# Side-chain substitutions in a minibinder against efficient mitochondria targeting-associated protein 19

The target is efficient mitochondria targeting-associated protein 19 from Leotiomycetes, possibly one domain of it. The site is helical and largely hydrophobic, with scattered polar and charged residues.

Target sequence: MATTILSRKRDLAYMIHFSISLPLMFLMDLQAIYPPAIVPGFMKALEGWYIENYHDQFFVTKPAFFQAFIASEILYQAPAMVIALRLLYTDSPKVPLVLLPYSMLIFATTATCMFEYSFWDIPLQQKIDLTTLYGPYLAISAFMFGDMSIRLNNVINAATTKLSSQSLSRLSRKDQ

Starting 64-residue binder: SDDDEADEAAIESTKAWMRFAIERNARLYQKAVDDGSSDEHKFGVLVVAFTQVLHFSFLLYLLN

Predicted structure:
Amino acid sequence: MATTILSRKRDLAYMIHFSISLPLMFLMDLQAIYPPAIVPGFMKALEGWYIENYHDQFFVTKPAFFQAFIASEILYQAPAMVIALRLLYTDSPKVPLVLLPYSMLIFATTATCMFEYSFWDIPLQQKIDLTTLYGPYLAISAFMFGDMSIRLNNVINAATTKLSSQSLSRLSRKDQ
Amino acid sequence: SDDDEADEAAIESTKAWMRFAIERNARLYQKAVDDGSSDEHKFGVLVVAFTQVLHFSFLLYLLN
């Protein structure tokens, strides 16, 4: 499938996003499951600052559903990001196979966290502050889900058209 | 069309959130300097500021 530089703008943006998000995930999110003894001091300080300044109770209480979401980061999301980087770099039509389910997972887990903190007994300003961190992931995942759905539909339509054309071509040759 | 109007609203909303985040991060960094906070604390403010600006810029890029 031939692509233009304009259609590659989204792919470039996604590649940059994953290249930054993957290291940040290991620095911040996975601290929820790391044994404290192996965590470097600068990472503990970063988490402490984050809790103090954003009041993110998920990193304090570490509820079971939050730990499950973090486990999905190791087991699914990190491998998916690595595979997606390769597929995006090579301009593969298989990108939606990876990024469609990935984006749905990010949307669902982010929305769950945002819904949860909307019920916390904390000032509205703290919920707004958390939204500056969680909100972009919700928006990016929603955008990515739509983009990947459209790409998948286009791939299926192109394949279906090709199969129909091949069938008609075979019938035409038999009539010769 | 309705899609163009919705896109414009999303772009303006994203710009507003980005402006808010930049202003908040600037206040947090200035407070950290004024309080004589550790290098680790100031690093944390910069990491979050950088991350937020990148994410909002990413959204603006996707929305045009």
């Amino acid at each position: 499938m031939a692509t233009t530089i304009l259609s590659r703008k989204r792919d470039l943006a996604y590649m940059i996003h994953f290249s930054i998000s993957l290291p940040l995930m290991f620095l911040m999110d996975l601290q929820a499951i790391y044994p404290p003894a192996i965590v470097p001091g600068f990472m503990k300080a970063l988490e402490g600052w984050y809790i103090e300044n954003y009041h993110d109770q998920f990193f304090v209480t570490k509820p079971a559903f939050f730990q499950a979401f973090i486990a999905s980061e190791i087991l699914y999301q990190a491998p998916a990001m690595v595979i997606a980087l390769r597929l995006l770099y090579t301009d593969s039509p298989k990108v939606p196979l990876v990024l469609l389910p990935y984006s749905m997972l990010i949307f669902a887990t982010t929305a769950t966290c945002m819904f949860e903190y909307s019920f916390w007994d904390i000032p509205l300003q703290q919920k707004i502050d958390l939204t500056t961190l969680y909100g972009p992931y919700l928006a990016i995942s929603a955008f990515m889900f739509g983009d990947m759905s459209i790409r998948l539909n286009n791939v299926i339509n192109a394949a279906t058209t090709k199969l129909s054309s091949q069938s008609l071509s075979r019938l035409s040759r038999k009539d010769q | 069309s309705d899609d163009d109007e919705a896109d414009e609203a999303a772009i303006e909303s994203t710009k507003a959130w980005m402006r808010f985040a930049i202003e908040r991060n600037a206040r947090l960094y200035q407070k950290a300097v004024d309080d004589g906070s550790s290098d680790e604390h100031k690093f944390g403010v910069l990491v979050v500021a950088f991350t937020q600006v990148l994410h909002f810029s990413f959204l603006l890029y996707l929305l045009n």

All structures and binding outcomes here are computed predictions, not measurements. Each step modifies the baseline, the best design so far. The first baseline has no reliable placement on the target.

## Step 1: H55Y/Y61F

How would you describe the impact of H55Y/Y61F on binding?

Prediction: Negative, most likely. The binder's second helix gains a larger ring at position 55 and loses a hydroxyl at 61. Neither design docks convincingly, so contacts cannot explain the decline.

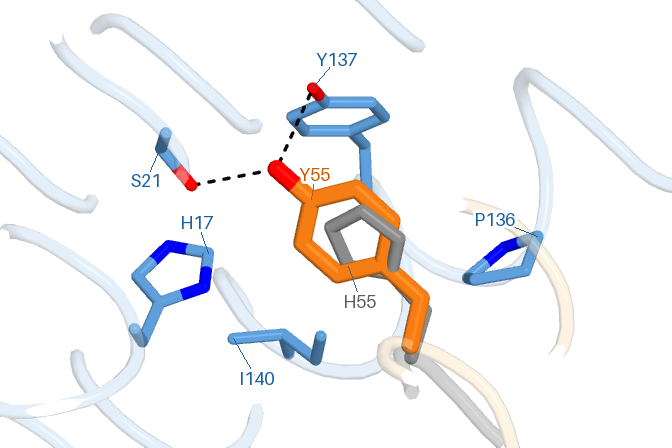
H55Y, with the old side chain gray, the new one orange, and target residues including Ser21 and Tyr137 blue. Here and below, any dashes link polar atoms that lie close in one sampled model; only those that persist from model to model count as bonds in the text.

## Step 2: L54Y/F56W

Does L54Y/F56W leave affinity unchanged?

Prediction: No, it rises sharply, and a credible pose appears. On helix 2, the new Tyr54 meets target Ile20, while Trp56 lies against target Thr132, Gly135 and Pro136. Its indole hydrogen-bonds to the Thr132 backbone, which phenylalanine's ring cannot do. Either substitution could be responsible, and both enter the baseline.

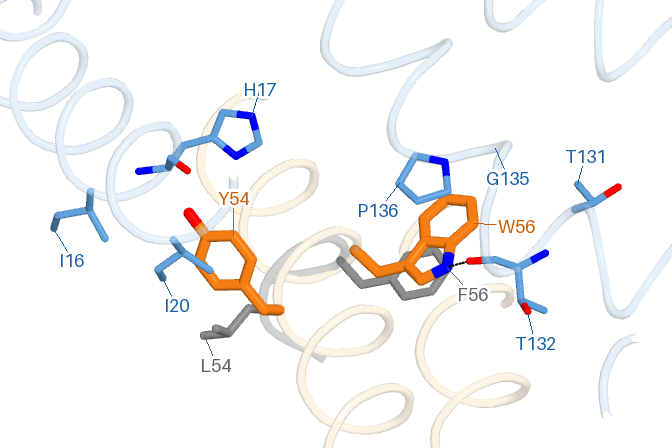
L54Y/F56W beside target His17, Ile20, Thr132 and Pro136.

## Step 3: W17N/L63W

Does the W17N/L63W variant lose affinity?

Prediction: Yes, severely, and its placement becomes uncertain. Trp17 on binder helix 1 covers target Ile128, Thr131 and Thr132, whereas binder Leu63 only grazes target Phe143. Losing the broad ring is a plausible cause, though added bulk at 63 may contribute.

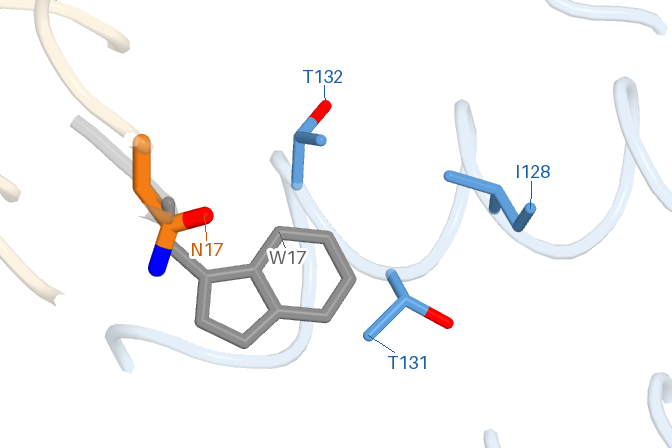
W17N beside target Ile128, Thr131 and Thr132.

## Step 4: G44A

What's the binding outcome of G44A?

Prediction: An improvement. Gly44 on binder helix 2 scarcely reaches target Leu46 and Trp49. Alanine rests against both, and binder Val47 also gains contact with Leu46. The methyl probably fills a gap and steadies the helix. Ala44 is carried forward.

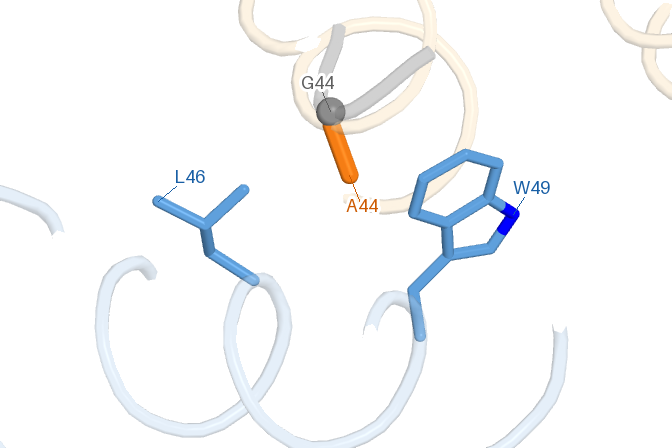
G44A beside target Leu46 and Trp49.

## Step 5: E40M/Y54G

How does E40M/Y54G affect binding?

Prediction: Very negatively, most likely. Binder position 40 touches target Phe42 either way. Glycine at 54, however, forfeits tyrosine's hydrogen bonds to target His17 and its packing against His17 and Ile20, making it the likelier cause.

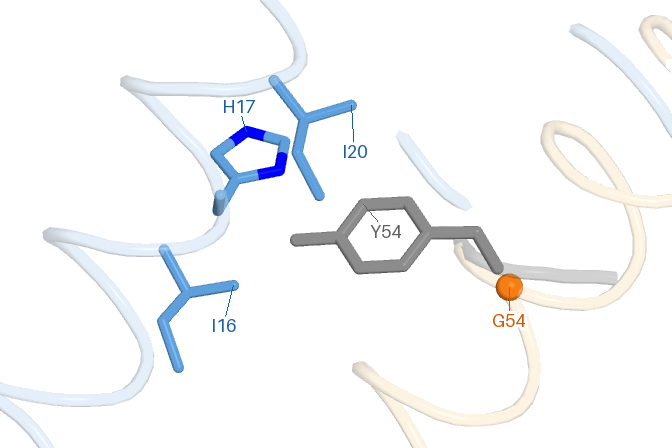
Y54G beside target Ile16, His17 and Ile20.

## Step 6: V48I/L62A

Does V48I/L62A leave affinity intact?

Prediction: No, affinity drops. On binder helix 2, Ile48 keeps valine's contacts with target Trp49 and Tyr54. Ala62 retains target Phe143 but loses Tyr14, suggesting it is too short, although the two effects are not separated.

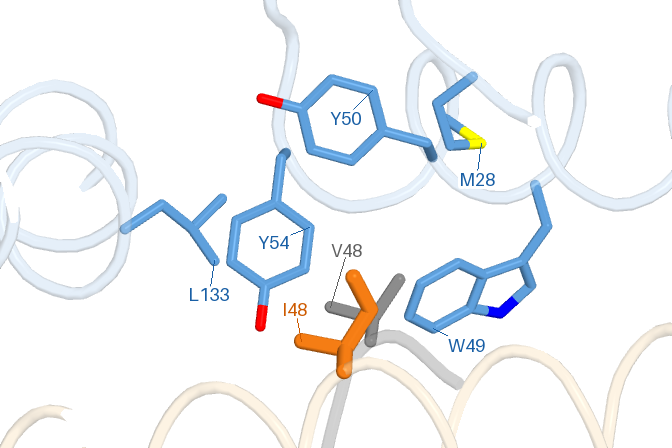
V48I beside target Trp49, Tyr54 and Leu133.

## Step 7: R24H/Y54I

Does the R24H/Y54I variant lose affinity?

Prediction: Yes, a great deal. Arg24 on binder helix 1 forms a salt bridge with target Asp129 and hydrogen-bonds to target Tyr54 and the Asn53 backbone. The shorter histidine replaces these with a hydrogen bond to Asp129. Binder Ile54 meanwhile loses tyrosine's hold on target His17 and Ile20. Both losses may matter.

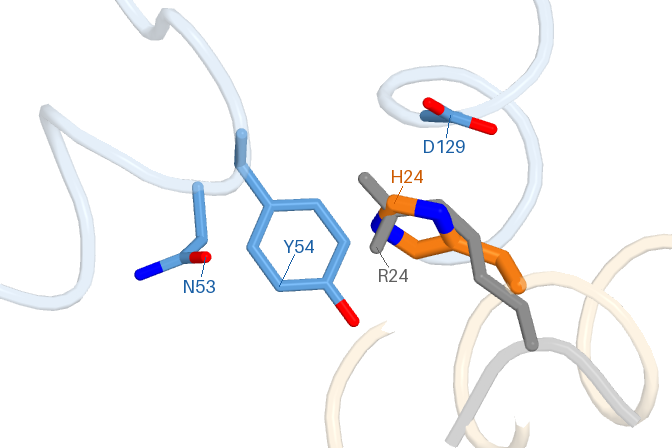
R24H beside target Asn53, Tyr54 and Asp129.

## Step 8: L62V

What's the binding outcome of L62V?

Prediction: A reduction. Binder Leu62 spans target Tyr14 and Phe143, but valine, like alanine, reaches only Phe143. Binder Tyr54 also loses a hydrogen bond to target His17, so the effect may spread along the helix.

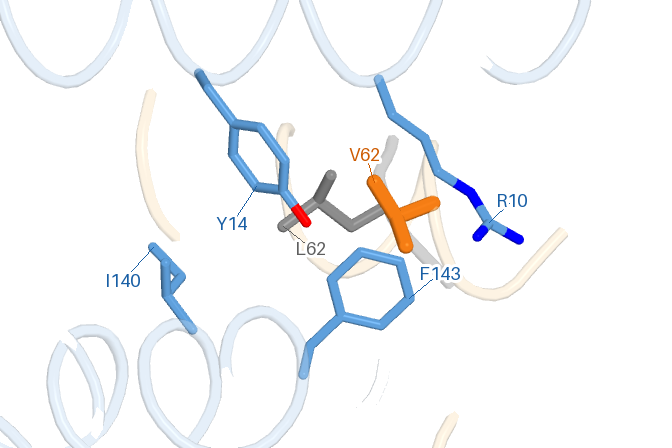
L62V beside target Tyr14 and Phe143.

## Step 9: N25F

How would you describe the impact of N25F?

Prediction: Strongly negative, most likely. Asn25 on binder helix 1 just brushes target Tyr54, and phenylalanine finds no lasting contact. That hardly explains so large a drop, though the ring might disturb the binder's own packing.

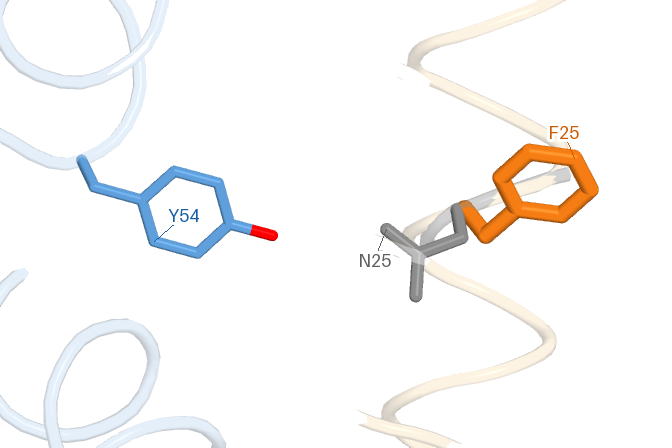
N25F beside target Tyr54.

## Step 10: L62I

Does L62I leave affinity intact?

Prediction: No, it falls. Isoleucine keeps target Phe143 but misses Tyr14, and binder Tyr54 again loses a hydrogen bond to target His17. Because isoleucine and leucine are isomers, shape appears to matter as well as size.

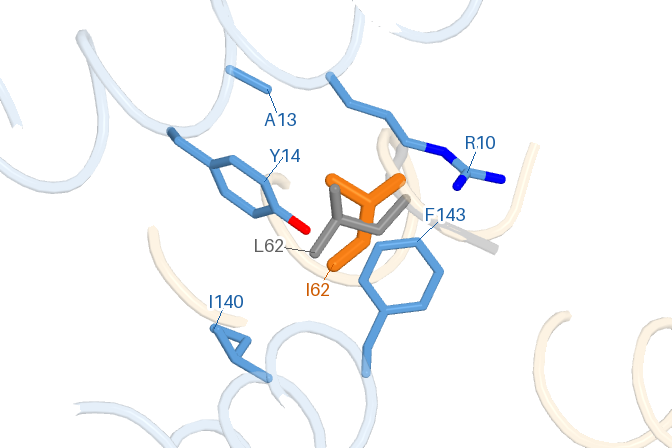
L62I beside target Tyr14, Ile140 and Phe143.

## Step 11: A44P/H55N

Does the A44P/H55N variant lose affinity?

Prediction: No, affinity is roughly preserved. Pro44, early in binder helix 2, still meets target Leu46 and Trp49. Asn55 gives up target Ile140 but keeps histidine's contact with Pro136 and hydrogen bond to Tyr137, which may suffice. The baseline stays unchanged.

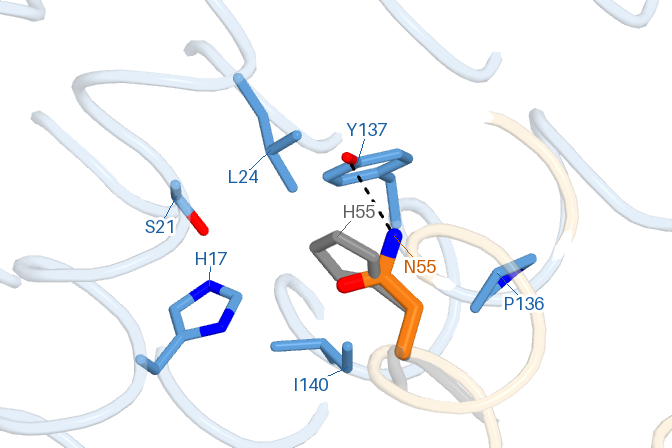
H55N beside target Pro136, Tyr137 and Ile140.

## Step 12: V48R/F58T

What's the binding outcome of V48R/F58T?

Prediction: A reduction. Arg48 adds contacts with target Tyr50 and Leu133 but brings charge into a largely nonpolar patch. Further along binder helix 2, Phe58 covers target Ala13, Tyr14, His17 and Ile140, while threonine retains only Ile140. Either change could be costly.

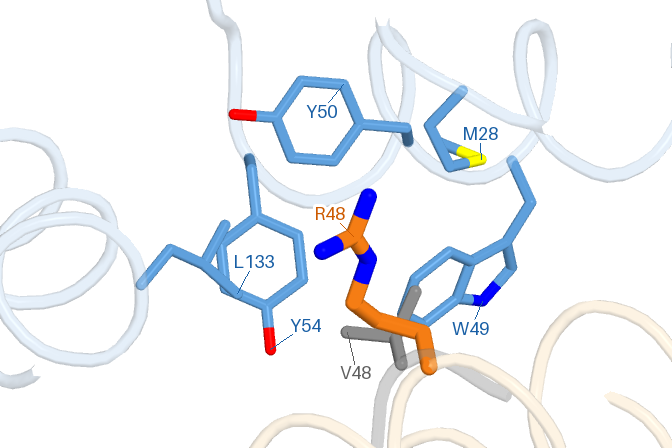
V48R beside target Trp49, Tyr50, Tyr54 and Leu133.

## Step 13: E40D/W56L

What impact does E40D/W56L have on binding?

Prediction: A large negative one, most likely. Binder Asp40 keeps the charge and the contact with target Phe42, adding Ala45. Leu56 holds only target Pro136, losing Gly135 and Thr132, including the backbone hydrogen bond. Removing the flat ring seems the likelier cause.

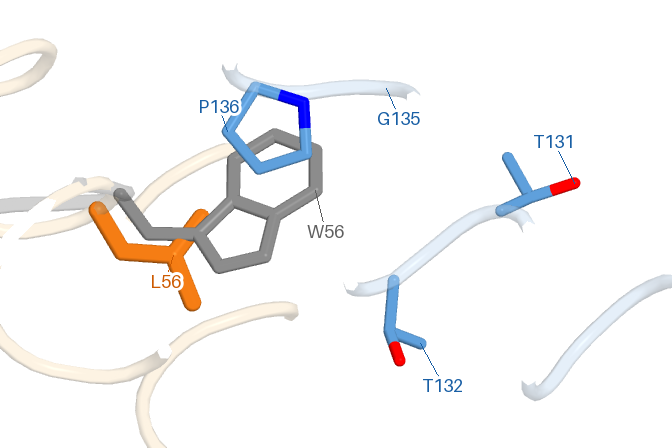
W56L beside target Thr132, Gly135 and Pro136.

## Step 14: F20Y/H41D

Does F20Y/H41D leave affinity unchanged?

Prediction: No, affinity increases. Tyr20 on binder helix 1 preserves phenylalanine's packing against target Ile128 and Thr132, while its hydroxyl adds hydrogen bonds to Gln125 and Asp129. Asp41 on helix 2 still touches target Trp49 but lacks histidine's hydrogen bond. The hydroxyl may explain the gain, but it is not tested alone. Both substitutions join the baseline.

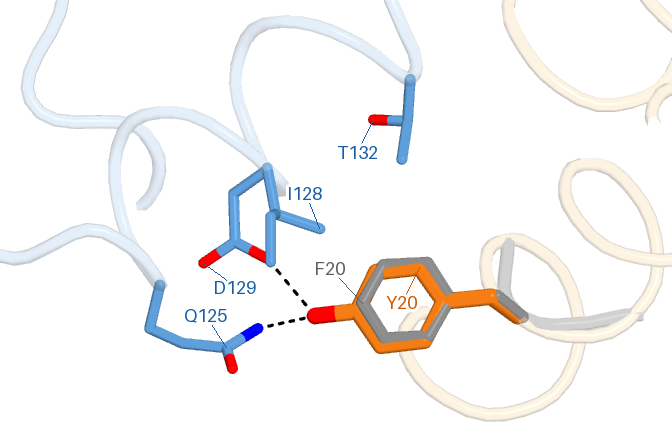
F20Y beside target Gln125, Ile128, Asp129 and Thr132.

## Step 15: T51V/W56F

Does the T51V/W56F variant lose affinity?

Prediction: No, it stays about level. Binder Val51 touches target Leu24, as threonine does. Phe56 loses target Gly135 and the backbone hydrogen bond yet still covers Thr132 and Pro136, suggesting that an aromatic face matters more than that bond. Neither substitution is kept.

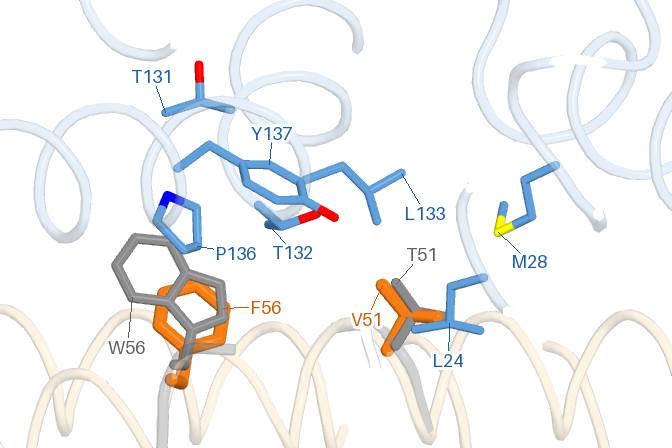
T51V/W56F beside target Leu24, Thr132 and Pro136.

## Step 16: Y20W/L59W

What's the binding outcome of Y20W/L59W?

Prediction: A steep reduction. Binder Trp20 loses the hydrogen bonds to target Gln125 and Asp129 and the contact with Thr132. On helix 2, Trp59 keeps target Ala139 and Ile140 and adds Phe143, but binder Thr51, His55 and Leu62 each lose a partner, possibly through crowding.

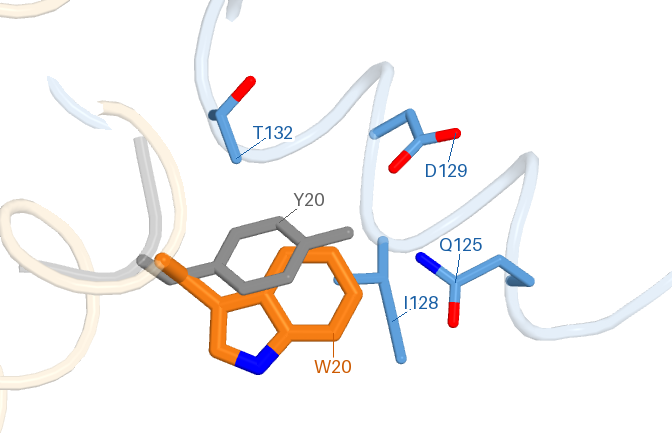
Y20W beside target Gln125, Ile128, Asp129 and Thr132.

## Step 17: T51V

How would you describe the impact of T51V alone?

Prediction: Negligible, most likely. The similarly shaped threonine and valine both meet target Leu24, so the hydroxyl seems dispensable. This implies that W56F is also nearly neutral in step 15. The baseline keeps Thr51.

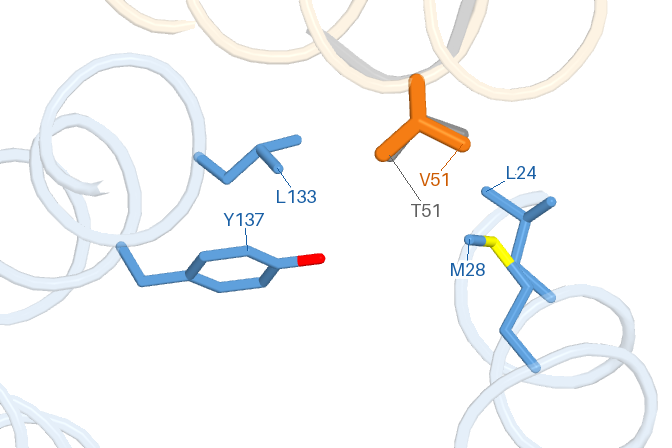
T51V beside target Leu24 and Met28.

## What does this target want from a binder?

The best design overall comes from step 14. It carries F20Y/H41D/G44A/L54Y/F56W and is predicted to bind far better than the start.

Its sequence: SDDDEADEAAIESTKAWMRYAIERNARLYQKAVDDGSSDEDKFAVLVVAFTQVYHWSFLLYLLN

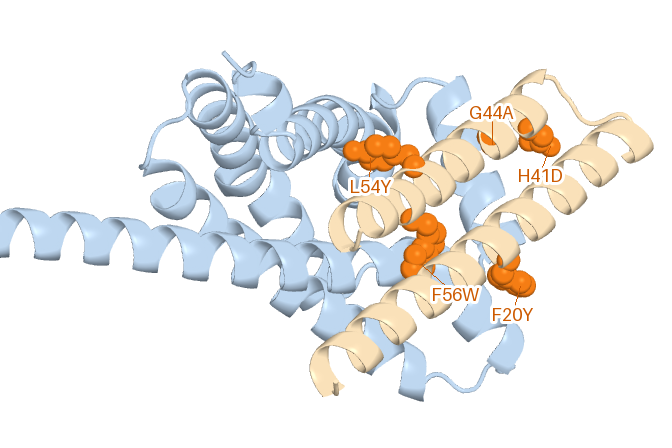
The final complex, with the target pale blue, the binder pale orange, and side chains that differ from the start as orange spheres.

On binder helix 1, the predictions favor Trp17 and Tyr20 over target Ile128 and Thr132, with Tyr20's hydroxyl and the long, positive Arg24 engaging target Asp129.

On helix 2, they favor a compact nonpolar side chain at 44, valine at 48, tyrosine at 54 against target His17 and Ile20, aromatic rings at 56 and 58, and leucines at 59 and 62. Position 51 accepts threonine or valine, while 55 appears to accept histidine or asparagine, both hydrogen-bonding to target Tyr137.

Single substitutions argue against glycine at binder position 44, phenylalanine at 25, and valine or isoleucine at 62. Less directly, paired substitutions argue against removing the rings at 17, 54, 56 or 58, shortening Arg24, introducing charge at 48, or placing tryptophan at 20 and 59.